Q: The target is the energy transducer TonB from Desulfuromonadales: MGEELLQASFGTREGPKVVGLKPEYPLRARRLNKEGLVLVQLHLDRKGKLNQARVVEKAGYGFDEAALTAVKEAKFLPASRNGQSVACLALLPIRFRLRAGL

The starting nanobody, numbered sequentially along its chain, is: QVQLQESGGGLVQPGGSLRLSCAASGSISSSNIMGWYRQVPGKERELVATILRSDRTLFADSARGRFTISRGNAKNTVYLQMNNLKPEDTAVYYCWSAVGRIDFGGTWGQGTQVTVSS

In silico complex, binder last:
């Protein structure tokens, strides 16, 4: 039997939710005025526990490590299907900006 | 701010093909990560395909082998080529871009309806 994890998305009503995601800006990146976008794939169980996190798109300059650390320290609410909590794989973009996005 | 405009949806017979397009505008870089999700009424929105900055692709199992995702020209445009469509593919298809606030998982388009009906 193959794996049948739901591919879900943050930012939708039925998708998982993240709480307390606070990535620290890497010192080297800040000194060099670098910004970045890291895409992390998360495996969340039906209770929202993070089973695995994997960077699928790197940004370098320490951003990748900062994103993984933040994800491991954050809390998640599980995705739902037909009103029931379910395990999922989900993509989480984490954007590092030196200023408010305009 | 990123704005996404989908097009190409419609009614098609089983076994047919459709090509969806999504044009991104606003504060956009050519290295943007973009993709497609779909939602059947009453169900959760699910990933269909994502194209990464390196042009590597991620596909849901339901799309693998039948759908392809590609970038257009220098404008930030992505296409979803859907072949051998089945009634189960009927859904609203949403363009998605990874550009956005951390807590919300990027930016969404308004969606385009795909209906596969015999």
């Amino acid at each position: 039997m193959g794996e049948e994890l739901l591919q879900a998305s943050f930012g939708t009503r039925e998708g998982p939710k993240v709480v307390g995601l606070k990535p620290e800006y890497p010192l080297r990146a800040r000194r060099l005025n670098k910004e970045g976008l890291v895409l992390v794939q998360l495996h969340l169980d039906r209770k929202g526990k993070l089973n695995q996190a994997r960077v699928v798109e790197k940004a370098g300059y320490g951003f990748d490590e900062a994103a993984l650390t933040a994800v491991k320290e954050a809390k998640f609410l599980p995705a739902s299907r037909n009103g029931q909590s379910v395990a999922c794989l989900a993509l989480l973009p984490i954007r590092f900006r030196l200023r408010a996005g305009l | 701010q990123v704005q996404l405009q989908e097009s190409g949806g419609g009614l098609v017979q089983p076994g047919g093909s459709l090509r969806l397009s999504c044009a991104a505008s606003g504060s956009i870089s050519s290295s943007n990560i973009m993709g497609w999700y779909r939602q059947v009424p009453g169900k959760e929105r699910e990933l269909v395909a994502t194209i990464l900055r390196s042009d590597r692709t991620l596909f849901a199992d339901s799309a693998r082998g039948r759908f392809t995702i590609s970038r257009g020209n220098a404008k930030n445009t992505v296409y979803l080529q859907m072949n051998n469509l089945k009634p189960e593919d009927t859904a609203v298809y949403y363009c998605w871009s990874a550009v956005g606030r951390i807590d919300f998982g990027g930016t969404w388009g308004q969606g385009t309806q795909v209906t596969v009906s015999s």

A: Every structure and binding outcome here is computed from modeled complexes, not measured.

Q: Which binds more strongly, the starting nanobody or a candidate with Gly100Gln/Phe104Glu?

A: The starting nanobody is predicted to, so it stays as the template, the best design so far. These CDR3 replacements remove a flexible glycine and an aromatic ring, but neither design is placed reliably on TonB, so contacts cannot explain the result.

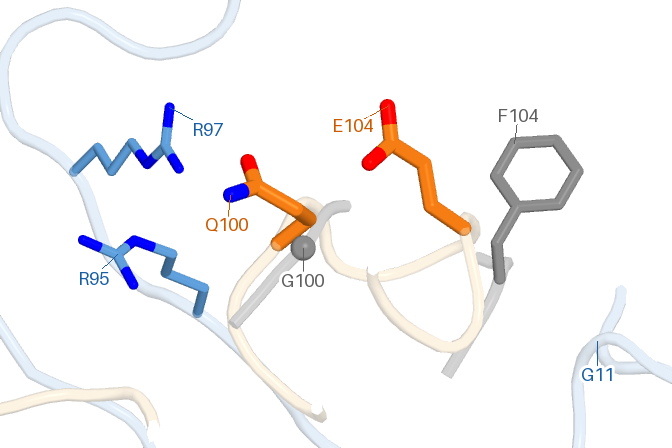
Gly100Gln/Phe104Glu with target Gly11, Arg95 and Arg97, old side chains in gray, new ones in orange and target residues in blue. Each close-up shows one of several predicted models, with close polar atoms joined by dashes; only those that persist from model to model count as bonds in the text.

Q: Is Leu52Ile/Gly100Ala beneficial, detrimental or neutral?

A: Detrimental, by prediction. It shifts a side-chain branch in CDR2 and adds a methyl group in CDR3, with no trustworthy pose to interpret.

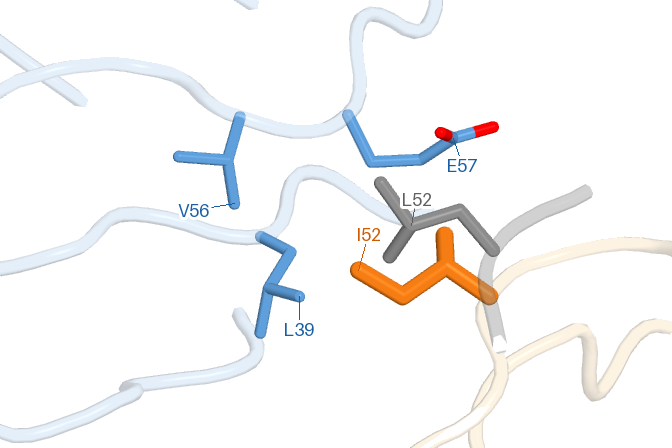
Leu52Ile with target Leu39, Val56 and Glu57.

Q: So if I introduce Val99Thr/Gly105Ala, does binding go down?

A: Yes, predicted binding drops. CDR3 gains a hydroxyl and loses some backbone freedom, but where it sits remains uncertain.

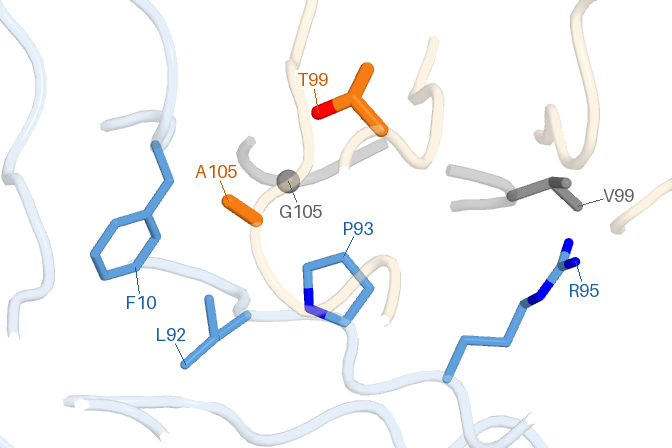
Val99Thr/Gly105Ala with target Phe10, Leu92, Pro93 and Arg95.

Q: Does Ile33Leu/Leu52Tyr reduce binding?

A: Yes, it reduces computed binding. Reshaping a CDR1 side chain and adding a ring to CDR2 still gives no dependable contacts.

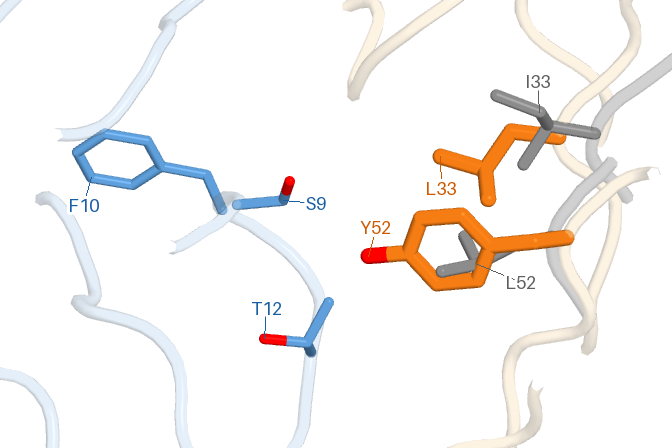
Ile33Leu/Leu52Tyr with target Ser9, Phe10 and Thr12, the old binder laid onto the new pose.

Q: Briefly, how does Arg56Trp/Ile102Leu change binding?

A: It erodes predicted binding. CDR2 trades a positive charge for a bulky ring and CDR3 swaps isomers, again without a settled pose. The starting nanobody remains the template.

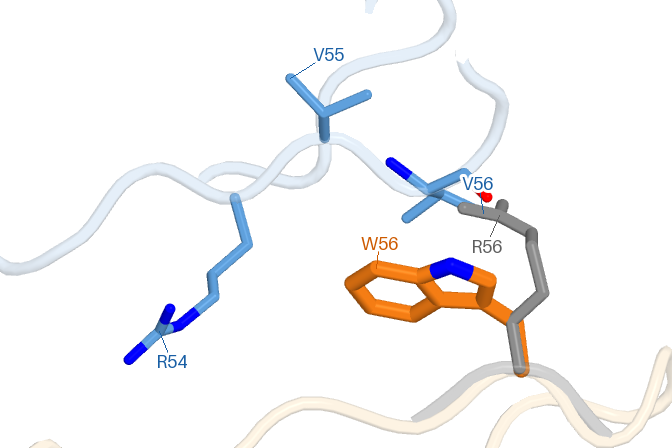
Arg56Trp with target Arg54, Val55 and Val56, the old binder laid onto the new pose.

Q: Rank Val99Ile/Phe104Tyr against the template: which binds more strongly?

A: The candidate appears far stronger in the model and becomes the template. CDR3 now has a defined position: Tyr104 rests against target Val18, Leu21, Leu92 and Ile94, a hydrophobic patch suited to an aromatic ring, while Ile99 only grazes target Leu37 and Arg95. The contacts suggest tyrosine matters more, though the replacements arrive together.

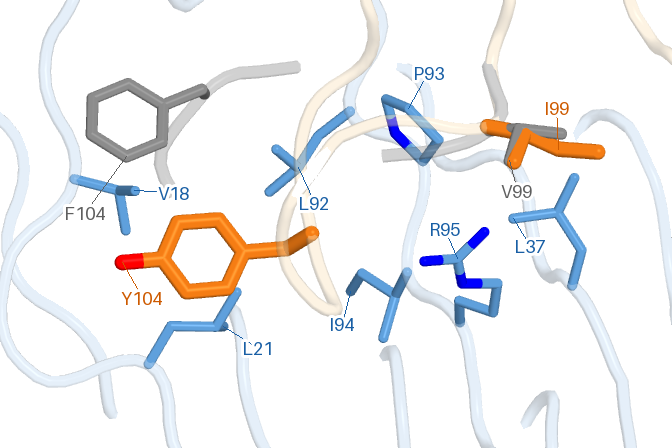
Val99Ile/Phe104Tyr with target Val18, Leu21, Leu37, Leu92, Ile94 and Arg95, the old binder laid onto the new pose.

Q: Choose one label for Ser54Arg/Asp103Val: beneficial, detrimental or neutral.

A: Detrimental, as modeled. Val103 keeps the backbone hydrogen bond to target Arg95 but lacks aspartate's salt bridges to target Arg97 and Arg99. In CDR2, Arg54 loses serine's faint contact with target Glu57. Binder Ile33 also leaves target Leu37, and Tyr104 leaves target Ile94. Any of these losses could contribute.

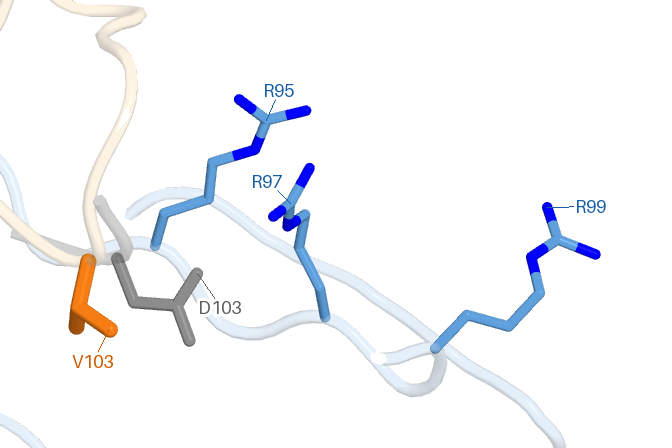
Asp103Val with target Arg95, Arg97 and Arg99.

Q: If I introduce Arg56Pro/Tyr104Asp, does binding go down?

A: Yes, predicted binding drops sharply, and the pose becomes uncertain. In the template, Arg56 hydrogen-bonds to the backbone of target Val56, and Tyr104 covers the hydrophobic patch. A carboxylate probably suits that patch poorly, and proline may distort CDR2.

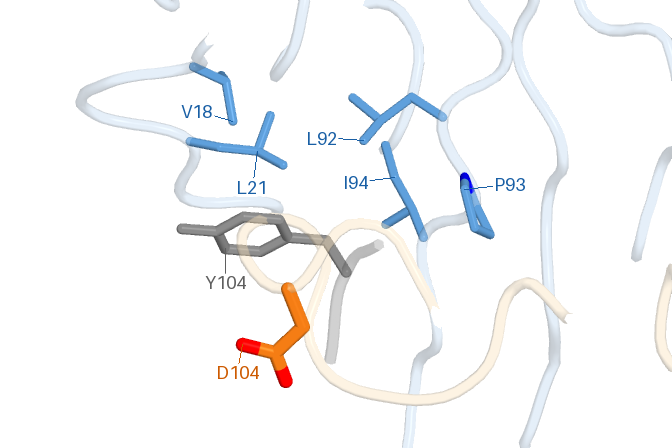
Tyr104Asp with target Val18, Leu21, Leu92 and Ile94, the candidate laid onto the template's pose.

Q: Does Ile102Gly/Asp103Val reduce binding?

A: No, it increases predicted binding, and both replacements enter the template. Val103 gives up the salt bridges but nestles against target Pro23 and keeps its backbone bond to target Arg95. Gly102, like isoleucine, only brushes that arginine, and binder Ile33 loses its packing on target Leu37. Since Asp103Val fares worse alongside Ser54Arg, context seems to matter: glycine may let the loop seat the valine.

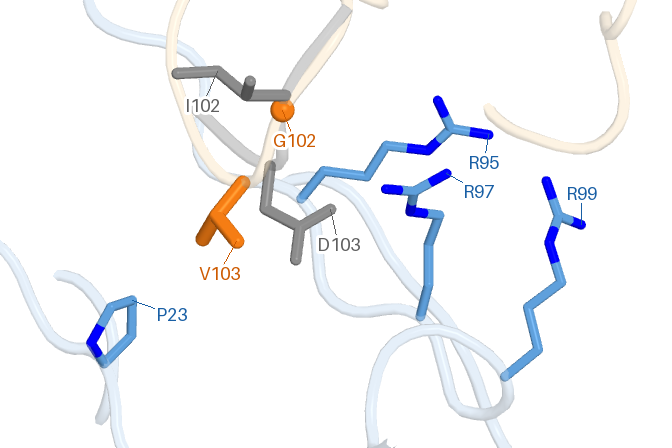
Ile102Gly/Asp103Val with target Pro23, Arg95, Arg97 and Arg99.

Q: What does Ser31Asp/Ile99Val do to binding?

A: It boosts computed binding, making this the new template. In CDR1, Asp31 lies against target Leu37, where serine has no lasting contact. The restored Val99 touches TonB as lightly as isoleucine does. New backbone hydrogen bonds link binder Ala98 and Gly102 to target Arg95, and Gly100 to target Arg97, suggesting a better-seated CDR3.

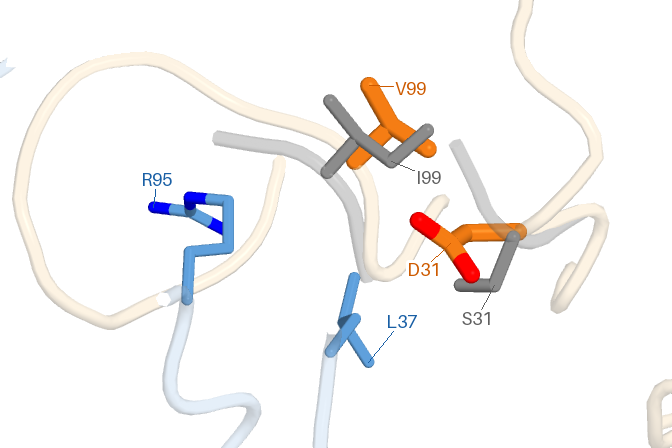
Ser31Asp/Ile99Val with target Leu37 and Arg95.

Q: Which binds more strongly, Gly102Pro/Val103Arg or the template?

A: The template, by a wide predicted margin. Pro102 loses glycine's hydrogen bonds to target Arg95 and Arg97. Arg103 bonds to the backbone of target Arg95 but abandons target Pro23, and binder Ala98 and Gly100 also lose contacts. Rigidity and a positive charge plausibly both fit badly beside two arginines.

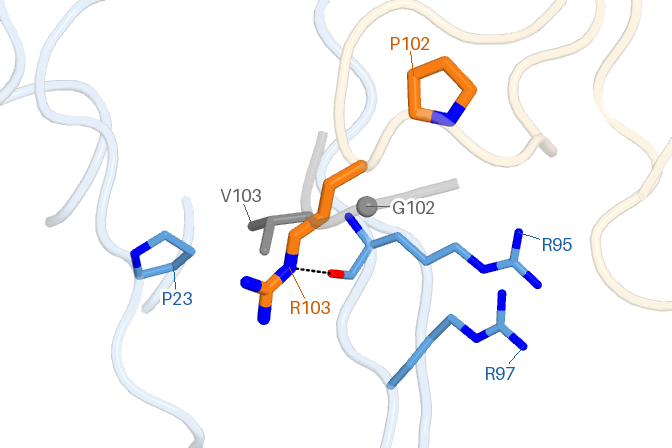
Gly102Pro/Val103Arg with target Pro23, Arg95 and Arg97.

Q: Would you call Phe59Asn/Arg101Tyr beneficial, detrimental or neutral?

A: Strongly detrimental in the prediction. Neither new residue holds a contact, whereas CDR2's Phe59 skims target Gln7 and the Arg101 backbone bonds to target Arg95. That target arginine gains a salt bridge to binder Asp31 but loses bonds to Gly102, Tyr104 and Gly105, apparently a poor exchange.

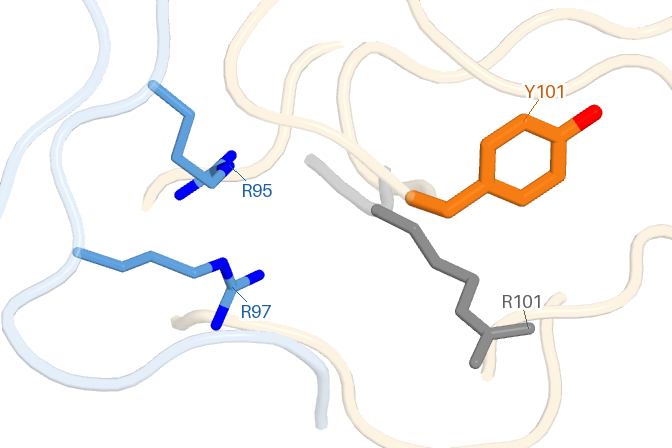
Arg101Tyr with target Arg95 and Arg97.

Q: So with Trp96Pro/Tyr104Phe, does binding go down?

A: Yes, computed binding falls steeply, leaving no reliable pose. Proline removes the CDR3 ring that leans on target Pro93 and may disrupt the backbone. Phenylalanine keeps a ring for the hydrophobic patch but lacks the hydroxyl. Their effects cannot be separated.

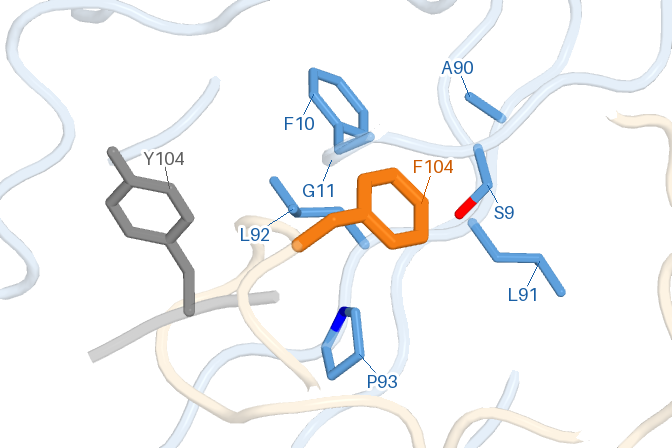
Tyr104Phe with target Ser9, Phe10, Leu92 and Pro93, the candidate laid onto the template's pose.

Q: Does Ser54Arg/Val103Asp reduce binding?

A: No, predicted binding roughly holds, and the template stays. Asp103 keeps the backbone bond and exchanges packing on target Pro23 for a salt bridge to target Arg97, while Arg54 finds no stable partner. The bridge may offset the losses, which include Asp31's packing and hydrogen bonds from binder Ala98 and Gly100.

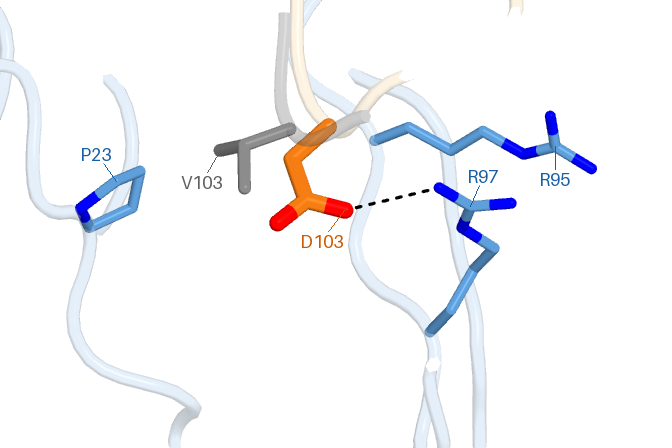
Val103Asp with target Pro23, Arg95 and Arg97.

Q: Explain briefly how Ser54Leu/Leu58Phe changes binding.

A: It leaves modeled binding about as is, so neither CDR2 replacement is kept. Phe58 covers target Leu91 as leucine does, suggesting either hydrophobic side chain serves. Leu54 loses serine's light touch on target Glu57, and binder Arg53 loses its backbone bond to that glutamate, at no evident net cost.

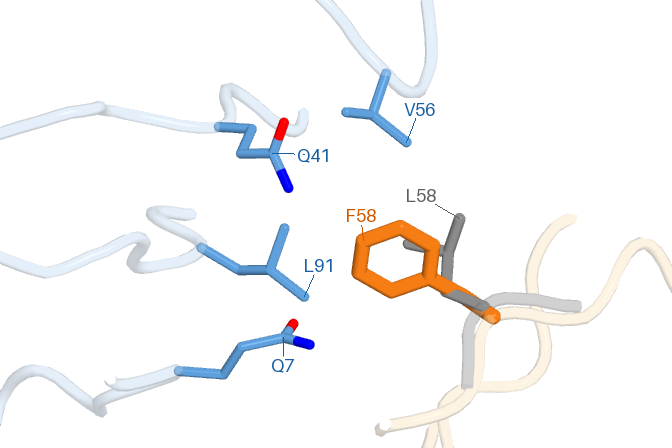
Leu58Phe with target Gln7, Gln41, Val56 and Leu91.

Q: How does Arg53Tyr/Gly102Ser rank against the template?

A: The template is predicted to bind far more strongly, and the candidate has no clear placement. CDR2's Arg53 forms a salt bridge with target Glu57 and bonds to the backbones of target Leu37 and Lys58, a network neutral tyrosine is unlikely to reproduce. Serine may also crowd CDR3 near the target arginines.

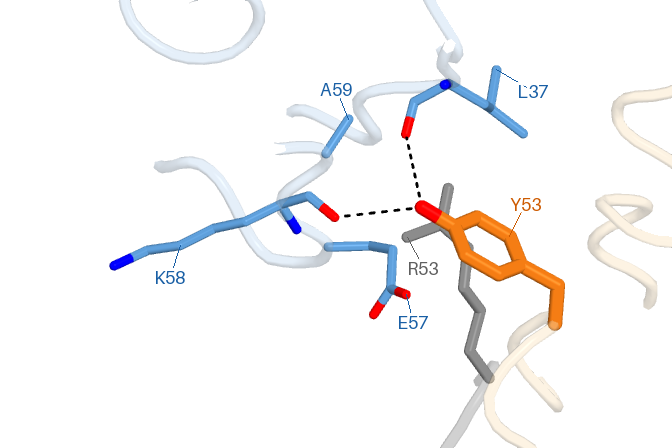
Arg53Tyr with target Leu37, Glu57, Lys58 and Ala59.

Q: Which label fits Gly100Asp/Gly105Ile: beneficial, detrimental or neutral?

A: Detrimental, with a large predicted loss and an unresolved pose. Both glycines bond through their backbones to target Arg95, with Gly100 also reaching target Arg97 and Gly105 target Pro93. Side chains may obstruct that close approach.

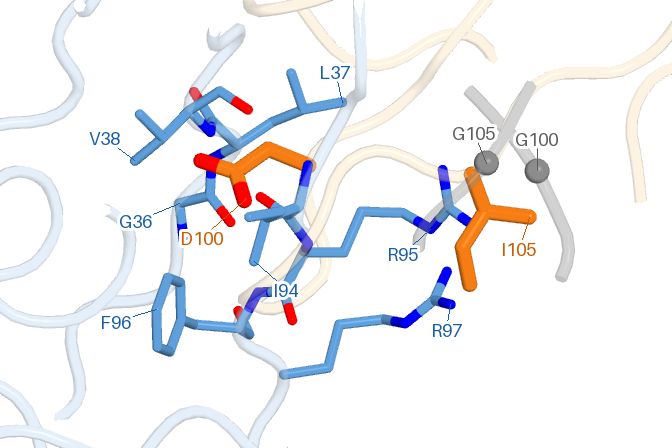
Gly100Asp/Gly105Ile with target Leu37, Ile94, Arg95 and Arg97, the candidate laid onto the template's pose.

Q: If I introduce Gly100Trp/Gly102Gln, does binding go down?

A: Yes, it is expected to drop heavily, and no dependable pose emerges. Both glycines hydrogen-bond to target Arg95 and Arg97, and larger residues probably disfavor the loop shape this requires.

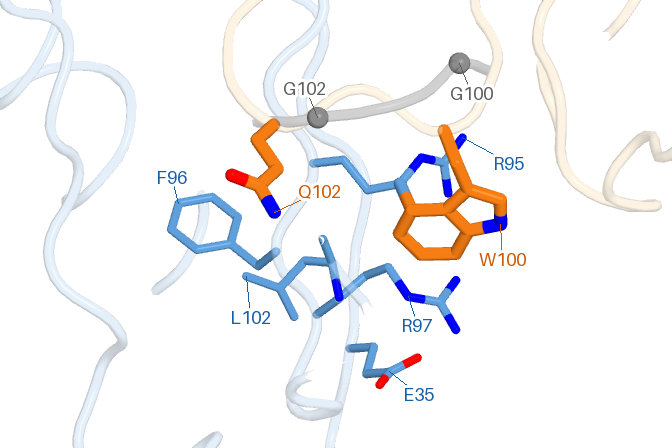
Gly100Trp/Gly102Gln with target Glu35, Arg95, Phe96 and Arg97.

Q: Which design is best overall?

A: The template carrying Ser31Asp/Ile102Gly/Asp103Val/Phe104Tyr, with a confidently modeled interface and far better predicted binding than the start: QVQLQESGGGLVQPGGSLRLSCAASGSISSDNIMGWYRQVPGKERELVATILRSDRTLFADSARGRFTISRGNAKNTVYLQMNNLKPEDTAVYYCWSAVGRGVYGGTWGQGTQVTVSS

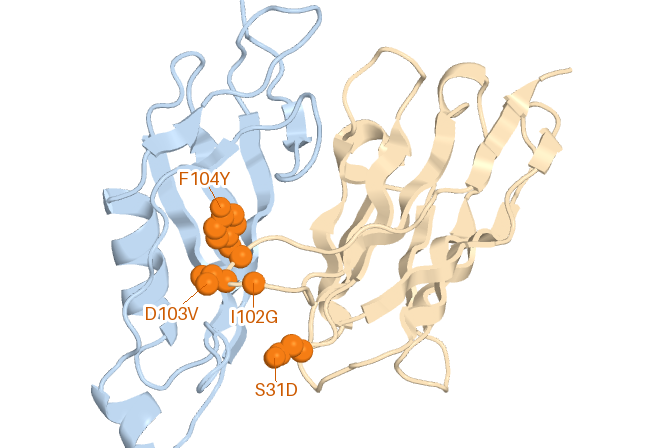
The final complex, with TonB pale blue, the nanobody pale orange and side chains differing from the start as orange spheres.

Q: What does this target want from a binder?

A: The predictions favor a CDR3 whose backbone bonds to target Pro93, Arg95 and Arg97, with glycines at binder positions 100, 102 and 105. They favor Tyr104 on the hydrophobic patch, Trp96 against target Pro93, and a positive Arg53 facing target Glu57. Binder position 103 accommodates valine or aspartate, and 58 leucine or phenylalanine. Asp31 adds packing, and framework Glu44 and Leu47 engage target Arg81 and Gln7, respectively.

They disfavor candidates that enlarge those glycines, put proline at 56, 96 or 102, place an acid at 104, or swap Arg53 or Arg101 for tyrosine. Because the replacements come in pairs, each single-position preference remains an inference.